Interviewer: A tryptophan on one of the target's helices marks this site. The target is ChaB, a putative cation transport regulator, with this sequence: MPYKDNASLPDAVQHVLPEHAQAIYREAFNHAWEEYKHASDRRGDQGREETAHKVAWSAVKQTYKKGDDDKWHPK

The starting design is an 89-residue minibinder: SNALEAQIAQMSRVILDEVAVTNDLDSALIPKSVKRKAYNKTRKHILAFRAAGASGNADIDKLIKKVRKDVRKLIKKLMKKLRKQGKIQ

Here is the predicted structure of the unmutated complex.
């Protein structure tokens, strides 16, 4: 499911990403969610959501890195 | 219930992908058996969280940390196996 705002993101995302990184996650997730809506090999919504979460984390990693405090910080 | 199963699946997937990305592990290399183990660990922690009547941000943060700790162990084992197989560096 696409996310309308940062507050609708999963708890596991909100608790480790600062607000700007949450926006990056959300926008990448929503874009990937739409990109894969017709993929026949995604076995319904589970494969689509799985791919979208993977893409979202990859997008965050481009400009953020995880610190020793288990929080993500700008590179 | 379906809502509980969805919560477990979402948390396990999000944390599994976070740990994989943090370790530069392609999520496509994560087999169903490891995904199932991550799901089962997440389920255990969520059920304990609910049984304790836990709520609020501090309790949710602790839940996420417990799940992540277990998922890190699973990913560490998987990566050692993949290195031995020559599938990652």
């Amino acid at each position: 499911m696409p996310y309308k705002d940062n507050a609708s993101l999963p708890d596991a995302v909100q608790h480790v990403l600062p607000e700007h990184a949450q926006a990056i996650y959300r926008e990448a997730f929503n874009h990937a969610w739409e990109e894969y809506k017709h993929a026949s090999d995604r076995r319904g919504d589970q494969g689509r959501e799985e791919t979208a979460h993977k893409v979202a984390w990859s997008a965050v990693k481009q400009t953020y890195k995880k610190g020793d405090d288990d929080k993500w910080h700008p590179k | 219930s379906n809502a509980l199963e969805a919560q477990i699946a979402q948390m396990s997937r999000v944390i599994l992908d976070e740990v994989a990305v943090t370790n530069d592990l392609d999520s496509a290399l994560i087999p169903k058996s490891v995904k199932r183990k991550a799901y089962n660990k997440t389920r255990k922690h969520i059920l304990a969280f609910r049984a304790a009547g836990a709520s609020g941000n501090a309790d949710i943060d602790k839940l996420i940390k417990k799940v992540r700790k277990d998922v890190r162990k699973l990913i560490k084992k998987l990566m050692k196996k993949l290195r031995k197989q020559g599938k990652i560096q």

How do they meet?

Designer: The binder's first helix lies against that tryptophan, Trp57, while its third helix reaches the target's Asp11, His15 and Asp70. All structures and binding effects here are computed predictions, not laboratory measurements. Each variant is compared with the parent, the best design so far.

Interviewer: Take Arg13→Met with Arg68→Lys. Arg13 rests against the target's Glu50 and His53, salt-bridging to Glu50, and Arg68 pairs with its Asp70. Will the binder engage more strongly?

Designer: Yes, more strongly by prediction, so this becomes the parent. Met13 lies against the target's Glu49, Glu50 and His53, Lys68 keeps the salt bridge, and the binder's Asp17 now meets the target's Lys54. Broader packing may help, but neither edit is isolated.

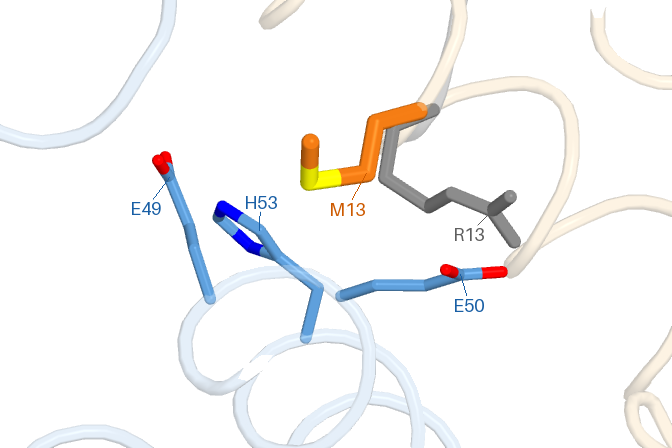
Arg13→Met beside the target's Glu49, Glu50 and His53, with the old side chain gray, the new one orange and target residues blue. In every panel, a dashed line is a polar contact in that particular model; the text counts only contacts that most of the models share.

Interviewer: Asp17 hydrogen-bonds to the backbone of the target's Lys54, near its like-charged Glu50. Ser27, in a loop, hydrogen-bonds to the target's Gln46 and Lys54. Does Asp17→Gln with Ser27→Leu compromise binding?

Designer: No, it is predicted to match the parent, which stays. Gln17 bonds to the target's backbone and touches His53, Lys54 and Trp57, while Leu27 leans on Lys54. Gains and losses may cancel.

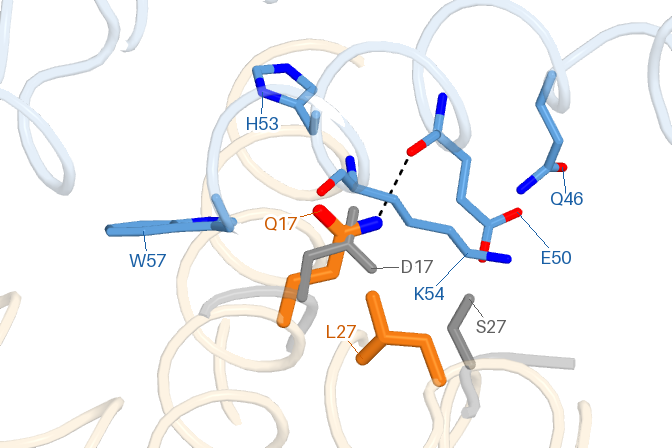
Asp17→Gln and Ser27→Leu with the target's Gln46, Glu50, His53, Lys54 and Trp57.

Interviewer: Gln10 hydrogen-bonds to the target's Tyr3 and Glu49, and Val14 nestles among its Pro10, Ala12, His53 and Trp57. How would you classify Gln10→Glu with Val14→Asn?

Designer: Severely detrimental to predicted affinity, with no reliable placement of the binder. A polar amide in a largely nonpolar pocket could be responsible, as could an acid beside Glu49.

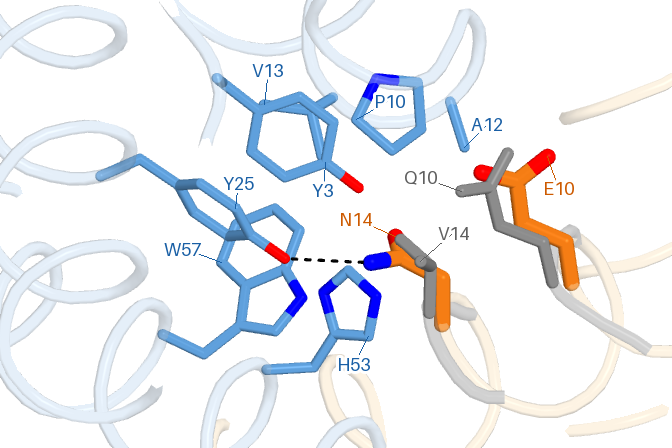
Gln10→Glu and Val14→Asn with the target's Tyr3, Pro10, Ala12, His53 and Trp57.

Interviewer: Asp17 still sits by the target's Glu50 and Lys54, and Lys32, in the second helix, touches its Asp45. Tell me if Asp17→Ile with Lys32→Asn compromises binding.

Designer: Yes, predicted binding is badly compromised, and the binder finds no convincing position. Isoleucine's branching near the backbone may fit poorly, or losing the positive charge near Asp45 may matter.

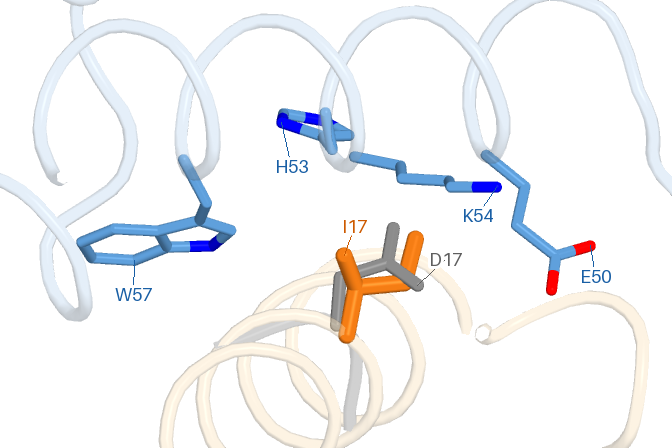
Asp17→Ile, laid onto the parent's pose, by the target's Glu50, His53, Lys54 and Trp57.

Interviewer: Val21 lies against the target's Trp57 and Lys61. How do you rate Val21→Gln for affinity?

Designer: Strongly negative, most likely, as modelled. Gln21 keeps the Trp57 contact and a backbone hydrogen bond to Lys61 but no longer packs against that lysine, and nearby contacts loosen. The spot seems to prefer something compact and nonpolar.

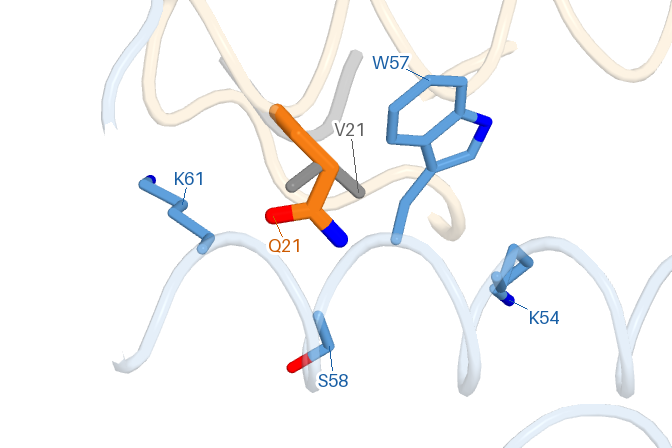
Val21→Gln among the target's Lys54, Trp57, Ser58 and Lys61.

Interviewer: Glu18 touches the target's Trp57 and hydrogen-bonds to its Trp72, while Thr22 rests on its Lys66 and Trp72. Categorise Glu18→Leu with Thr22→Val.

Designer: Sharply affinity-reducing in the prediction, leaving no trustworthy arrangement. Neither new side chain can hydrogen-bond, so losing the bond to Trp72 is a plausible cause, though the edits can't be separated.

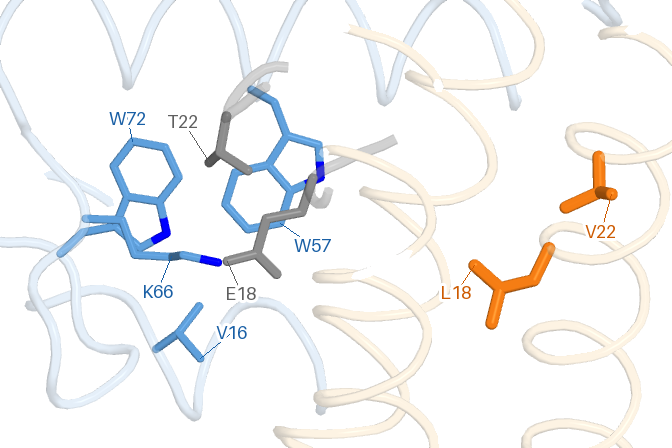
Glu18→Leu and Thr22→Val, laid onto the parent's pose, by the target's Trp57, Lys66 and Trp72.

Interviewer: Back to Asp17, between the target's Glu50 and Lys54. Will Asp17→Met let the binder engage more strongly?

Designer: Yes, the prediction is stronger, making this the new parent. Met17 spreads across the target's Glu50, His53 and Lys54. It probably helps by covering their carbon-rich parts with a flexible chain while removing repulsion from Glu50.

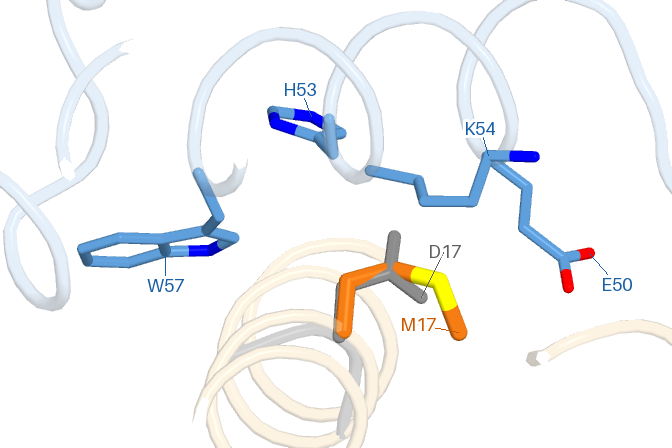
Asp17→Met with the target's Glu50, His53, Lys54 and Trp57.

Interviewer: Ser27 now hydrogen-bonds to the target's Gln46. Does Ser27→Leu alone compromise binding?

Designer: No, predicted binding is level, so the parent stays. Leu27 settles against the target's Glu50, perhaps offsetting the lost hydrogen bonds and the binder's lost Lys32 salt bridge.

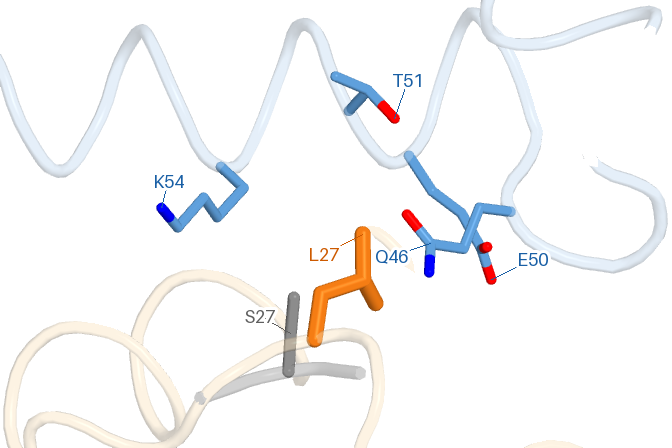
Ser27→Leu near the target's Gln46, Glu50 and Lys54.

Interviewer: Ile60, in the third helix, contacts the target's Asp11 and His15. How would you classify Ile60→Leu?

Designer: Neutral for predicted affinity, and not kept. Leu60 touches the same residues, suggesting that either nonpolar shape serves.

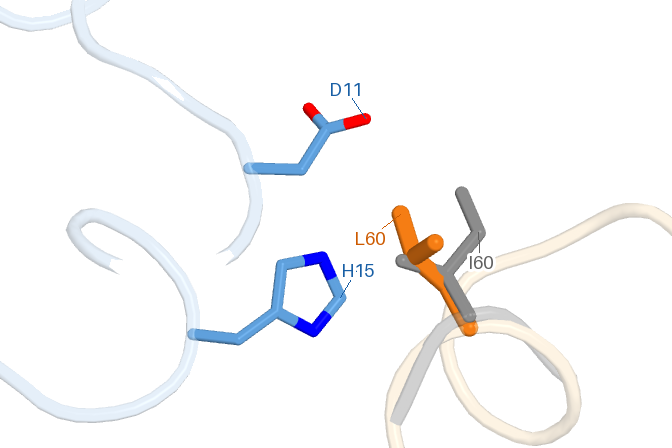
Ile60→Leu against the target's Asp11 and His15.

Interviewer: In this parent, Glu18 touches both target tryptophans, hydrogen-bonds to Trp72 and pairs with Lys66, though the target's Asp70 is close. Tell me if Glu18→Arg compromises binding.

Designer: Yes, heavily, according to the prediction. Arg18 still touches the tryptophans and pairs with Asp70, but the Trp72 hydrogen bond and Lys66 salt bridge disappear. The new pairing apparently cannot replace them.

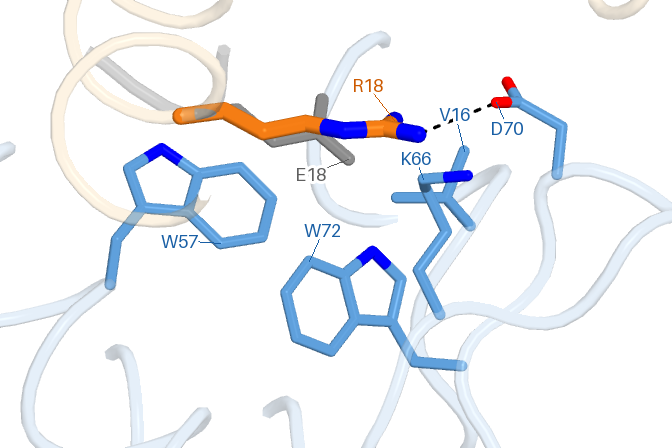
Glu18→Arg among the target's Trp57, Lys66, Asp70 and Trp72.

Interviewer: Rate Glu18→Ser with Lys32→Met. Glu18 has those same partners, and Lys32 salt-bridges to the target's Asp45.

Designer: Very negative, most likely, for computed affinity. Ser18 reaches only the target's Trp57, Met32 makes no lasting contact, and the binder's Ser27 lets go of Gln46. Serine is probably too short, though the edit at 32 may share the blame.

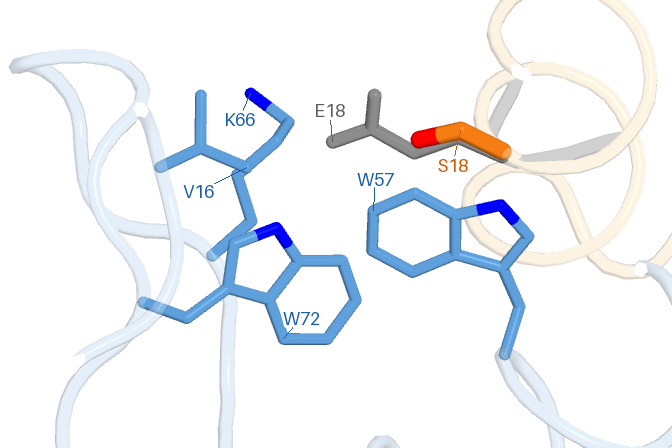
Glu18→Ser with the target's Trp57, Lys66 and Trp72.

Interviewer: Categorise Glu18→Phe, which puts a ring where the acid meets the target's tryptophans and Lys66.

Designer: Greatly affinity-reducing, as predicted. The binder docks differently, with Phe18 against the target's Ile24 and Glu27. The original site seems to need glutamate's polar interactions more than another aromatic ring.

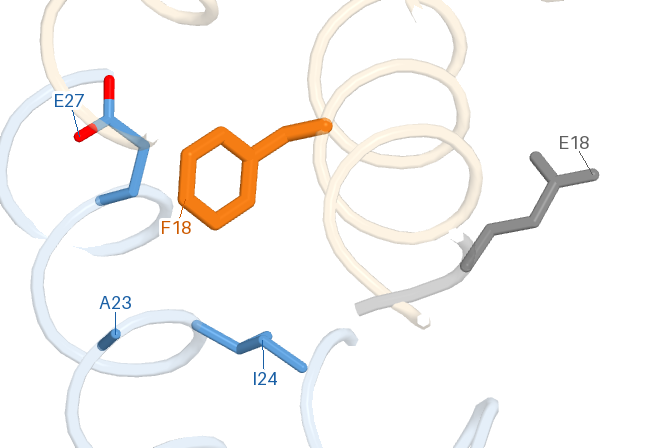
Glu18→Phe by the target's Ala23, Ile24 and Glu27, with the old binder laid onto the new pose.

Interviewer: Asp61 salt-bridges to the target's Lys71, and Lys68 to its Asp70. Will Asp61→Ser with Lys68→Gln strengthen engagement?

Designer: No, the predicted strength is about the same, so the parent stays. Ser61 hydrogen-bonds to the target's His15, and Gln68 only grazes its Val16, Lys66 and Asp70. Those salt bridges look dispensable, perhaps offset by the new bond and less repulsion from Lys66.

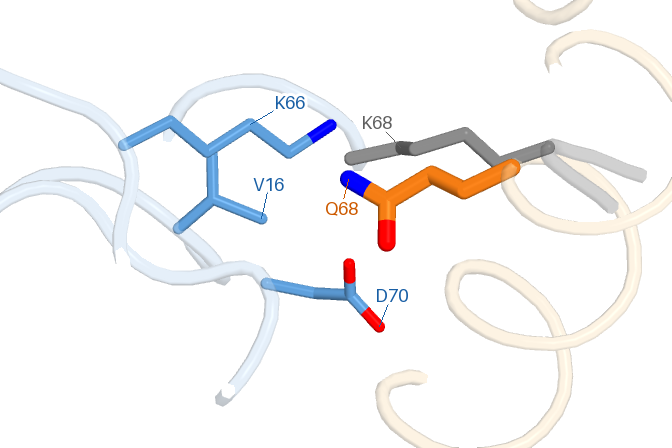
Lys68→Gln near the target's Val16, Lys66 and Asp70.

Interviewer: Met17 covers the target's Glu50, His53 and Lys54. Does Met17→Leu compromise binding?

Designer: Yes, predicted binding falls steeply. Leu17 touches the same residues, so its contacts don't explain the drop. The binder's Met13 does lose the target's His53, hinting that a branched neighbour disturbs the fit.

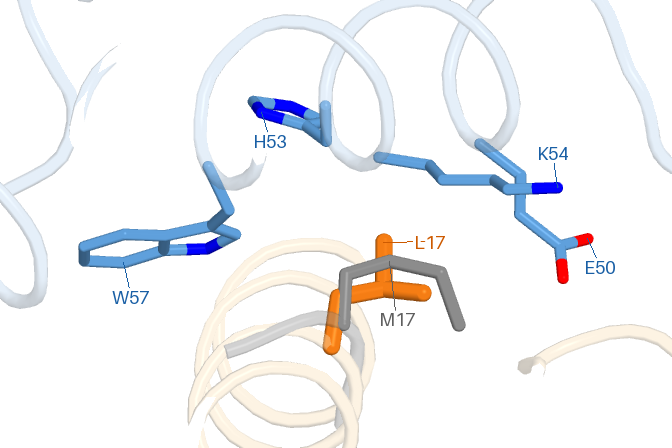
Met17→Leu with the target's Glu50, His53, Lys54 and Trp57.

Interviewer: How would you classify Asp61→Glu, which lengthens the acid paired with the target's Lys71?

Designer: Neutral in the prediction, and not kept. Glu61 forms the same salt bridge, presumably because the flexible lysine accommodates either length.

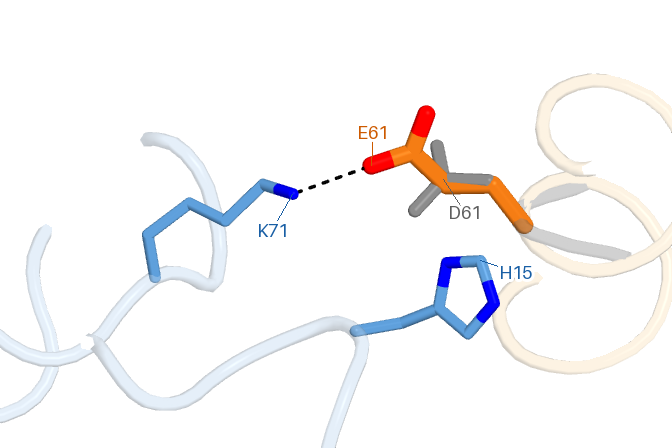
Asp61→Glu near the target's His15 and Lys71.

Interviewer: Ala28, in the loop, just brushes the target's Gln46. Tell me if Ala28→Gly compromises binding.

Designer: Yes, predicted binding is severely compromised, and no dependable pose emerges. So slight a contact hardly explains that. Glycine may make the loop too flexible.

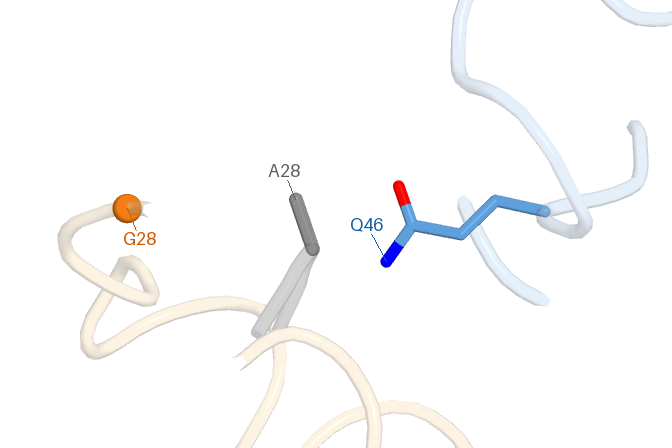
Ala28→Gly, laid onto the parent's pose, beside the target's Gln46.

Interviewer: Which design is best overall?

Designer: The one carrying Arg13→Met, Asp17→Met and Arg68→Lys. It is predicted to bind far better than the start, with a confidently modelled interface: SNALEAQIAQMSMVILMEVAVTNDLDSALIPKSVKRKAYNKTRKHILAFRAAGASGNADIDKLIKKVKKDVRKLIKKLMKKLRKQGKIQ

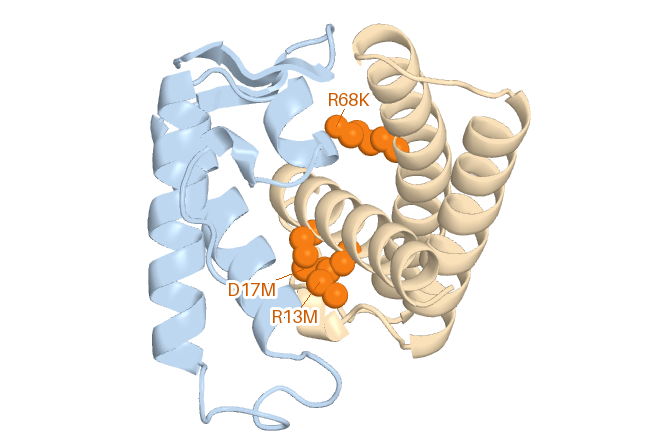
The final complex, with the target pale blue, the binder pale orange and side chains that differ from the start as orange spheres.

Interviewer: What does this target want from a binder?

Designer: The predictions favor a first helix that carries the interface. They keep compact nonpolar Val14 and Val21 against the target's Trp57, and Glu18 reaching its Trp72 and Lys66. Over the target's Glu50 and His53 they favor flexible methionine at binder position 17, and probably at 13. The evidence for Val14 and Met13 comes only from paired edits.

Binder positions 27, 60, 61 and 68 tolerate the substitutions tried. The changes to avoid are replacing Glu18, leucine or possibly isoleucine at 17, polar amides at 21 and perhaps 14, and glycine at 28.